Designing a minibinder for a Sphingobacterium response regulator

The surface this binder covers is a helix and its neighboring loops on a response regulator transcription factor from Sphingobacterium. The binder has 63 residues, arranged as two helices joined by an acidic loop.

Target sequence, possibly a single domain of the protein: MEKVNIAIISNVRKLRCAYRILFDQDAQSPARIVLEGPSIETFGGKIDSLGKIDFLFLDYRLVLNNTALFFSLLNDYFPRTPIFLIVDKQHFKEAQRCTNYIKAFLSTDLHPAQLFSSIRETAKCHSYF

Starting binder: NLEAALKEFTWAFVKMLLRMAEEDEDEDEEDEDEDAKESRRLTAMFFRLKPRFIPIYNAIMGQ

This is the structural model for those sequences.
Amino acid sequence: MEKVNIAIISNVRKLRCAYRILFDQDAQSPARIVLEGPSIETFGGKIDSLGKIDFLFLDYRLVLNNTALFFSLLNDYFPRTPIFLIVDKQHFKEAQRCTNYIKAFLSTDLHPAQLFSSIRETAKCHSYF
Amino acid sequence: NLEAALKEFTWAFVKMLLRMAEEDEDEDEEDEDEDAKESRRLTAMFFRLKPRFIPIYNAIMGQ
């Protein structure tokens, strides 16, 4: 299976760096981060020139205050792109308001093997159509 | 074995960053240079620490 291309949006540098290191340094990684930034606006004007993005990793912090508006903007930038919402255990209840907008939640405590398995399963389902 | 241990080191480093990120509400500024510099510093730290992990692992496991 070819590696999937991930865009990650998070206003927290350490979070973006953590996933970049994980995907770059683990030989079993099914994915690579091809685009990252602190906000949707980072990618404005560049959408047409960007390569294919298979999945979007989204920090829950960005969507709590204006959930419906934010997901509407995301859909304009990344139409029909599965969204995985990154969230820690302590904030999982708050993130539940996002359930209908996303493919799945990604716990920051999730072991890499489980994370990689989730990515592979989603890629299989997405490629059916 | 050493390969499995290196994978555990990678995960431990990633977990450390993710835990620090939970406590950190830094908002990236409009200054993309500073964001890129921090990412390079963290990545460089990972690669500086990785080879030092090997002697520690061997000392512990070489009882």
């Amino acid at each position: 299976m070819e590696k999937v291309n991930i865009a990650i949006i998070s206003n927290v540098r350490k979070l973006r760096c953590a996933y970049r290191i994980l995907f770059d340094q683990d030989a079993q990684s099914p994915a690579r981060i091809v685009l990252e930034g602190p906000s949707i606006e980072t990618f404005g004007g560049k959408i047409d020139s960007l390569g294919k993005i298979d999945f979007l990793f989204l920090d829950y912090r960005l969507v709590l205050n204006n959930t419906a508006l934010f997901f509407s903007l995301l859909n304009d930038y990344f139409p029909r792109t599965p969204i995985f919402l990154i969230v820690d255990k302590q904030h999982f209840k708050e993130a539940q308001r996002c359930t209908n907008y996303i493919k799945a939640f990604l716990s920051t405590d999730l072991h890499p093997a489980q994370l990689f398995s989730s990515i592979r399963e989603t890629a299989k389902c997405h490629s059916y159509f | 074995n050493l390969e499995a241990a290196l994978k555990e080191f990678t995960w431990a480093f990633v977990k450390m960053l993710l835990r620090m990120a939970e406590e950190d509400e830094d908002e990236d500024e409009e200054d993309e240079d500073e964001d890129a510099k921090e990412s390079r510093r963290l990545t460089a730290m990972f690669f500086r620490l990785k080879p030092r992990f090997i002697p520690i692992y061997n000392a512990i496991m070489g009882q």

The structures and outcomes here are all computational predictions, and no effect on binding has been measured experimentally. Each mutant is made from the incumbent, the best design so far, and compared with it. Substitutions are always in the binder.

1. Problem: What follows from K7S and L18F, both in the first helix? K7 only grazes target D26 and Q28, while L18 rests on target L15, A18 and Y19. Solution: The mutant ranks better and becomes the incumbent. S7 hydrogen-bonds to target D26, and F18 trades target L15 for T108. Binder E3, E8 and T10 gain contacts with target A27, H111 and L22, respectively, while binder V14 loses target I21 and binder L42 loses target K14. Serine's short hydroxyl may suit the aspartate, but neither substitution is tested alone.

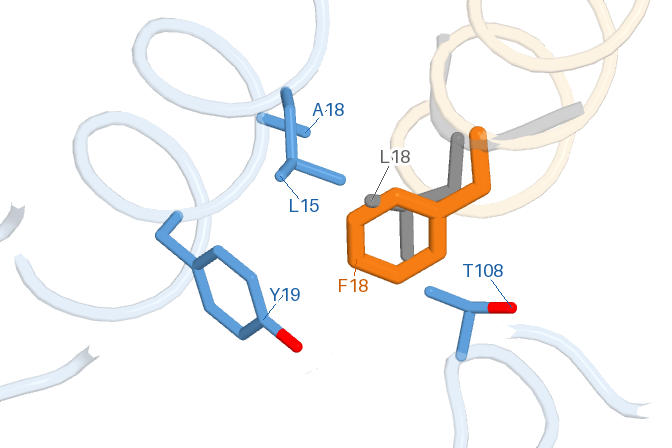
L18F beside target L15, A18, Y19 and T108, with the old side chain gray, the new one orange and target residues blue. These views use one predicted model apiece and draw its polar contacts as dashes; a bond that most other predictions lack is treated as absent in the text.

2. Problem: How do E3D, E8G and F46Y fare? In the first helix, E3 contacts target A27 and Q28, and E8 hydrogen-bonds to target H111. In the second, F46 lies against target I21 and Q25. Solution: The ranking hardly moves, and the incumbent stays. D3 and G8 make no lasting contact, Y46 keeps both partners, and binder L42 regains target K14. The two glutamates seem dispensable, and tyrosine probably serves because it preserves the aromatic ring.

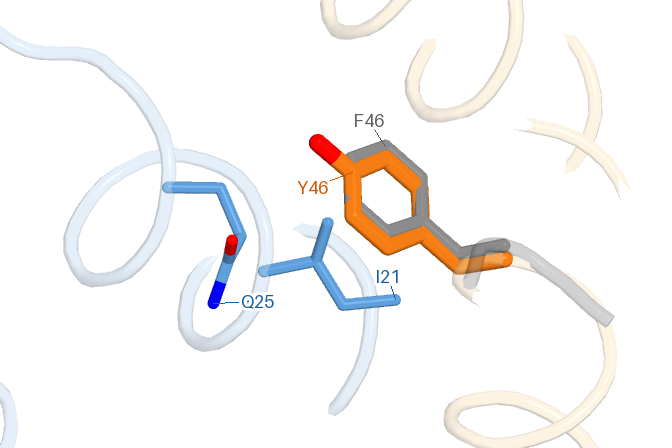
F46Y with target I21 and Q25.

3. Problem: What do F18M, E25F and L42M do? F18 touches target A18, Y19 and T108, loop residue E25 has no regular partner, and L42 in the second helix meets target C17. Solution: This is an about equally good predicted binder, and it is not kept. M18 holds the same partners and F25 reaches target R61, but M42 loses C17. Elsewhere, binder V14 and S39 gain contacts while D35 and E38 give some up. Gains and losses may cancel.

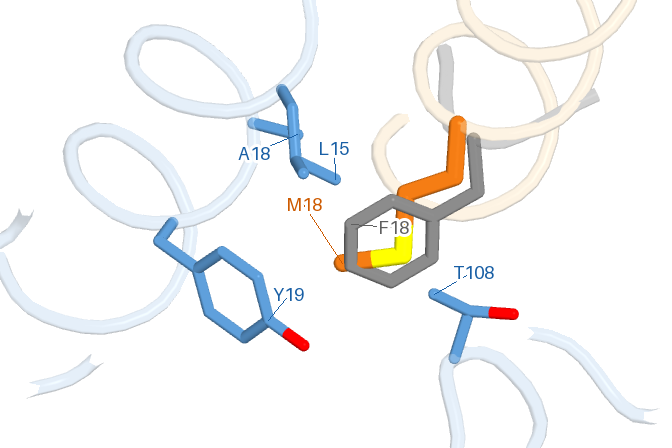
F18M with target L15, A18, Y19 and T108.

4. Problem: Where do E8D, A21E and F46M leave the design? E8 bonds to target H111, and F46 covers target I21 and Q25. A21, late in the first helix, brushes target V12, K14, L15 and R61. Solution: It ranks far worse, with no reliable bound arrangement from which to read contacts. Glutamate may be too large for the alanine's space despite the positive charges nearby, and losing the ring at 46 may add to the cost.

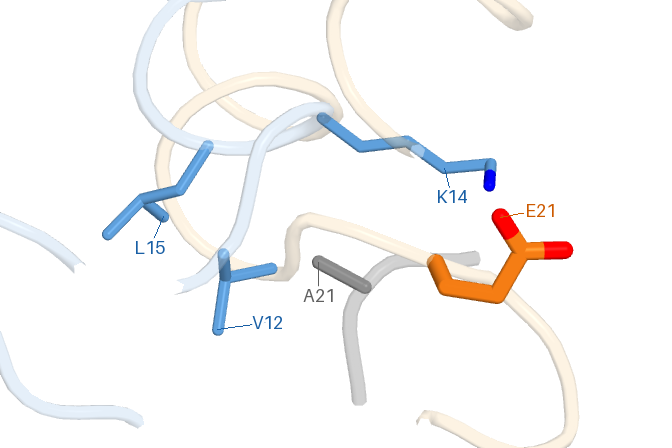
A21E, overlaid on the incumbent's pose, with target V12, K14 and L15.

5. Problem: What is the effect of T10V with F46L? T10, in the first helix, leans on target L22, and F46 on target I21 and Q25. Solution: The mutant is a poorer predicted binder, and its placement is uncertain. Both new side chains are hydrophobic, so that property alone seems insufficient. The missing ring, the missing hydroxyl or both could be responsible.

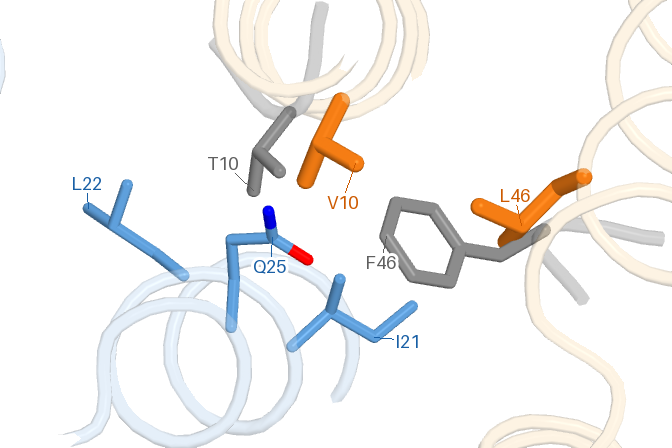
T10V and F46L with target I21, L22 and Q25.

6. Problem: How does a mutant carrying F18L and R19E compare? F18 sits on target A18, Y19 and T108, while its neighbor R19 has no lasting target contact. Solution: It ranks about level, so the incumbent remains. L18 keeps those partners and adds target L15, and binder V14 recovers target I21. This patch appears to accept leucine, methionine or phenylalanine.

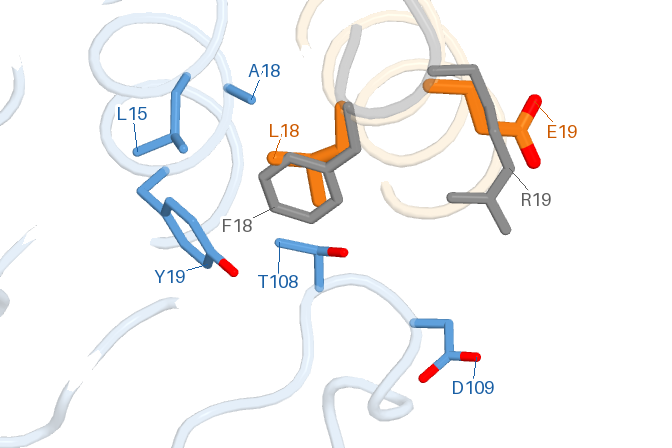
F18L and R19E with target L15, A18, Y19, T108 and D109.

7. Problem: What happens with E27Y and F46L? Loop residue E27 forms a salt bridge with target R13, and F46 contacts target I21 and Q25. Solution: The result is a far poorer predicted binder, with no dependable placement. Tyrosine cannot replace the charge pairing with arginine. That may explain why the drop exceeds that of mutant 5, which also carries F46L.

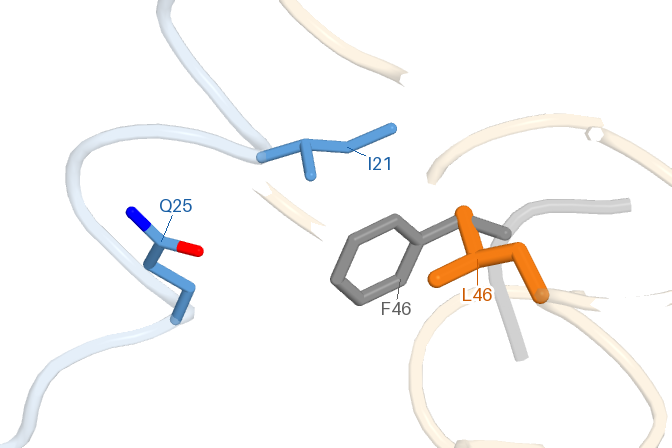
F46L with target I21 and Q25.

8. Problem: What comes of the hydrophobic exchanges L17F, F18V and F46L? L17 in the first helix touches target C17 and A18, F18 touches target A18, Y19 and T108, and F46 touches target I21 and Q25. Solution: The mutant ranks far worse, and the model cannot settle how it sits. A ring at 17 might crowd the target helix, while valine at 18 is short and less suited to a helix. F46L is again a possible contributor.

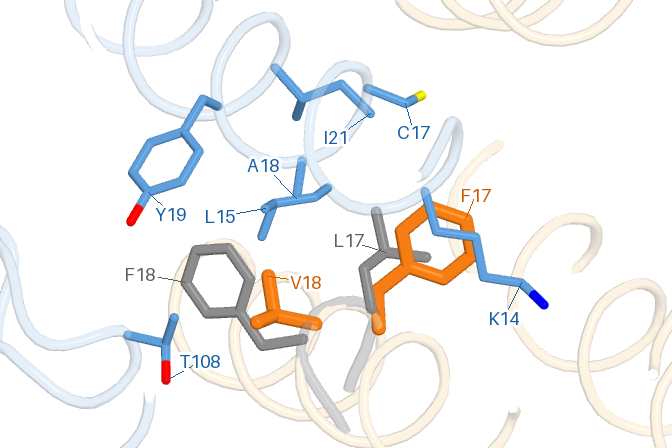
F18V and L17F with target K14, L15, C17, A18, Y19, I21 and T108.

9. Problem: How does the design respond to W11Q, F13H and T43K? In the first helix, W11 spans target D109, L110, H111 and P112, and F13 meets target I21. T43, in the second, skims target C17 and I21. Solution: It becomes a far poorer predicted binder, without a trustworthy bound structure. Glutamine probably cannot match tryptophan's broad face, and the other substitutions put polar groups near the hydrophobic target I21.

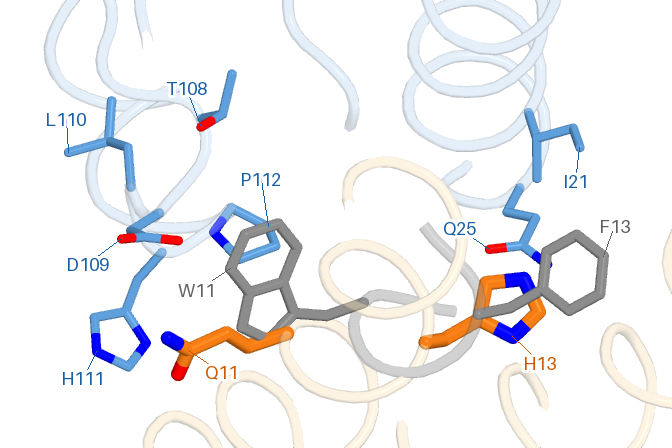
W11Q and F13H with target I21, Q25, T108, D109, L110, H111 and P112.

10. Problem: What do E8R, A21E and E27D bring? E8 bonds to target H111, A21 lightly contacts target V12, K14, L15 and R61, and E27 pairs with target R13. Solution: This combination ranks far worse, and its contacts cannot be assigned. A second drop involving A21E fits the idea of limited room there, though aspartate at 27 may also be too short for the salt bridge.

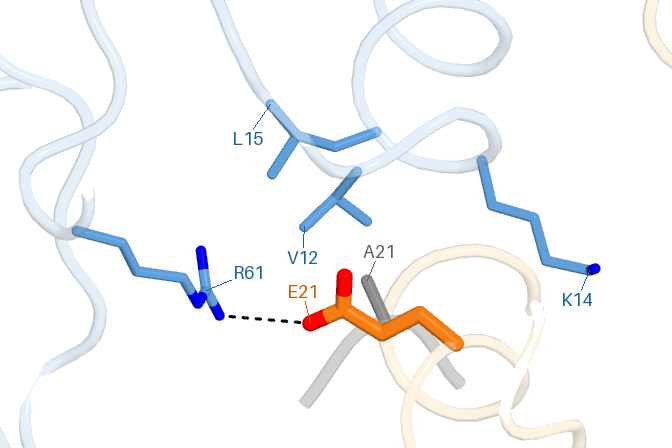
A21E with target V12, K14, L15 and R61.

11. Problem: How do T10M, E22K and E25T play out? T10 touches target L22, E22 in the first helix lies against the like-charged target D88, and E25 has no steady partner. Solution: They give a far poorer predicted binder whose position is unresolved. Lysine near an aspartate looks attractive, so that charge pairing does not explain the result. Methionine might crowd position 10, or the target's basic residues might repel the lysine.

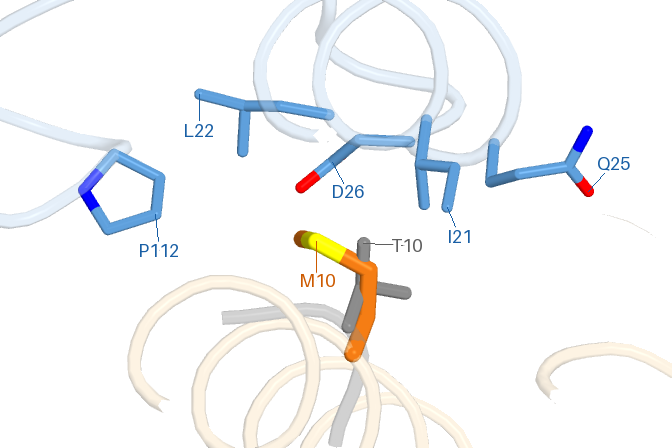
T10M with target I21, L22, Q25, D26 and P112.

12. Problem: What results from E25D, E29T and L42K? In the loop, E25 makes no regular contact and E29 just reaches target P38, while L42 rests on target C17. Solution: The mutant ranks far worse, with no convincing fit to the target. Methionine at 42 is tolerated in mutant 3, so lysine's charge beside a basic target helix is a plausible cause. The loop substitutions cannot be excluded.

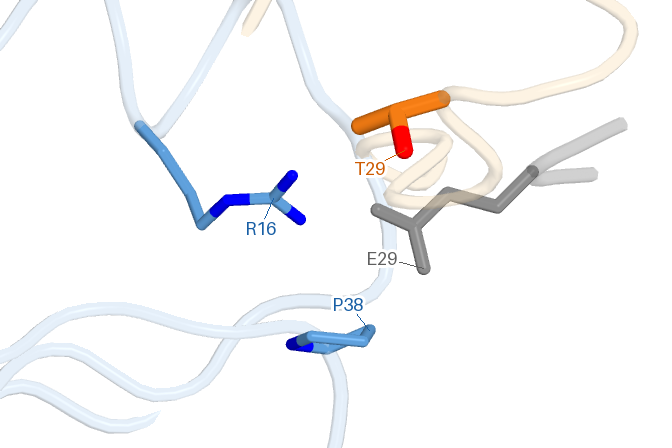
E29T, overlaid on the incumbent's pose, with target R16 and P38.

13. Problem: Where do F18L, E23N and P55R place the design? F18 contacts target A18, Y19 and T108. Neither E23 in the first helix nor P55 in the second has a lasting target partner. Solution: It ranks far better and becomes the incumbent. L18 adds target L15, binder V14 regains target I21, and N23 and R55 stay off the interface. Mutant 6 gains the same contacts without ranking better, so they alone do not explain this. Replacing a helical proline may steady the fold, and less negative charge may ease repulsion within the binder.

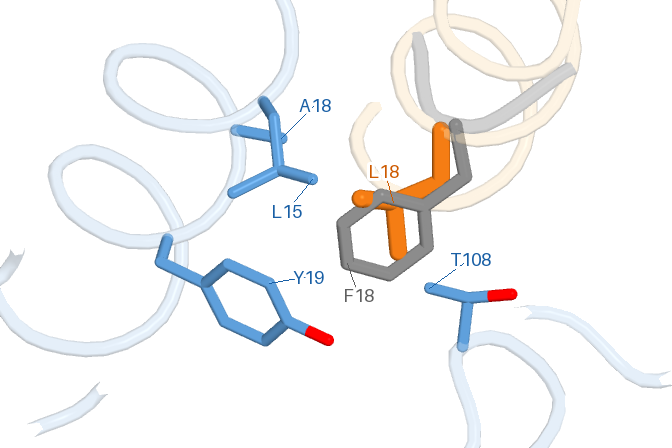
F18L with target L15, A18, Y19 and T108.

14. Problem: What is the effect of D26E in the loop, with L49R and P51A in the second helix? None of the old residues touches the target consistently. Solution: The mutant is a better predicted binder and takes over as incumbent. E26 only grazes target N11, and R49 and A51 have no steady partners, so contacts explain little. Removing another proline may favor the helix, although that substitution is not isolated.

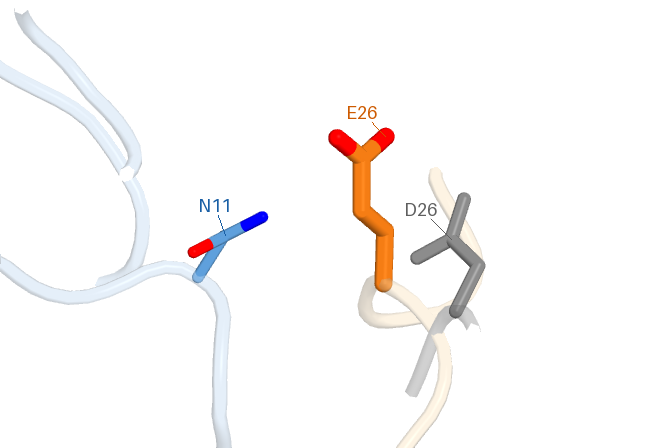
D26E with target N11.

15. Problem: How do M20E, I60A and Q63N fare? M20 in the first helix lies along target K14, while I60 and Q63, near the binder's end, make no lasting contact. Solution: The ranking is essentially unchanged, and the incumbent stays. E20 keeps the contact with K14 and adds a salt bridge, and binder E22 is no longer close to target D109. An exposed charge pair may gain little over interacting with water.

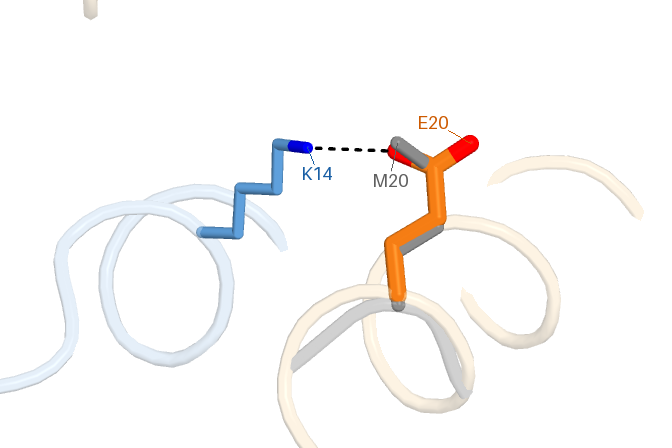
M20E with target K14.

16. Problem: What follows from E27D, E38S and L42K? E27 has a backbone hydrogen bond with target N11 and salt bridges with target R13 and R16. In the second helix, E38 touches target R13, and L42 touches target K14 and C17. Solution: The mutant ranks far worse and cannot be placed reliably. Shortening one acid, removing another and adding a lysine probably spoils the match to this basic patch, though the individual shares are unknown.

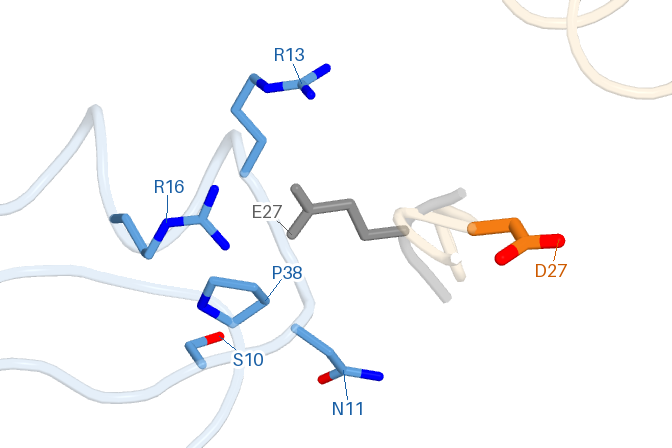
E27D with target S10, N11, R13, R16 and P38.

The best design overall is mutant 14, a far better predicted binder than the start, with a confidently modeled interface. It carries K7S, E23N, D26E, L49R, P51A and P55R, and position 18 is back to leucine.

Final binder: NLEAALSEFTWAFVKMLLRMAENDEEEDEEDEDEDAKESRRLTAMFFRRKARFIRIYNAIMGQ

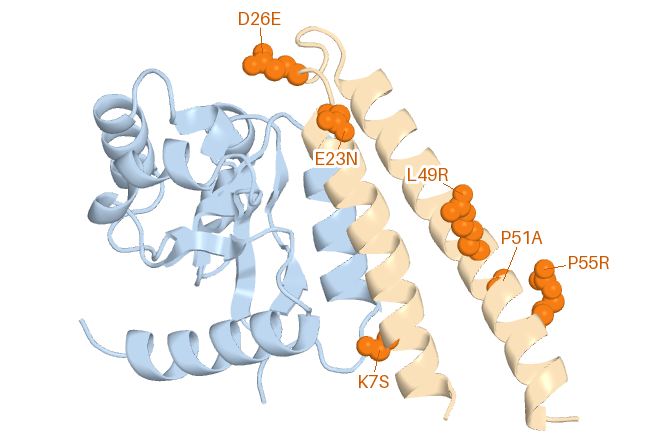
The final complex, with the target pale blue, the binder pale orange and side chains that differ from the start as orange spheres.

The predictions favor a hydrophobic face on the binder's first helix, with W11 across target residues 109 to 112 and F13, V14, L17 and L18 along the target helix. Position 18 accepts leucine, methionine or phenylalanine. At the edges of this face, the favored design has serine at 7 bonding to target D26, threonine at 10 against target L22, and a small alanine at 21.

Beyond that helix, the predictions favor glutamate at binder position 27 for target R13 and R16, an uncharged hydrophobic residue at 42, and an aromatic ring at 46 over target I21 and Q25. A second helix free of prolines also accompanies better rankings. Every mutant combines substitutions, so the cautions are inferences: avoid polar replacements for the rings at 11 and 13, glutamate at 21, a shorter or neutral residue at 27, lysine at 42, and loss of the ring at 46.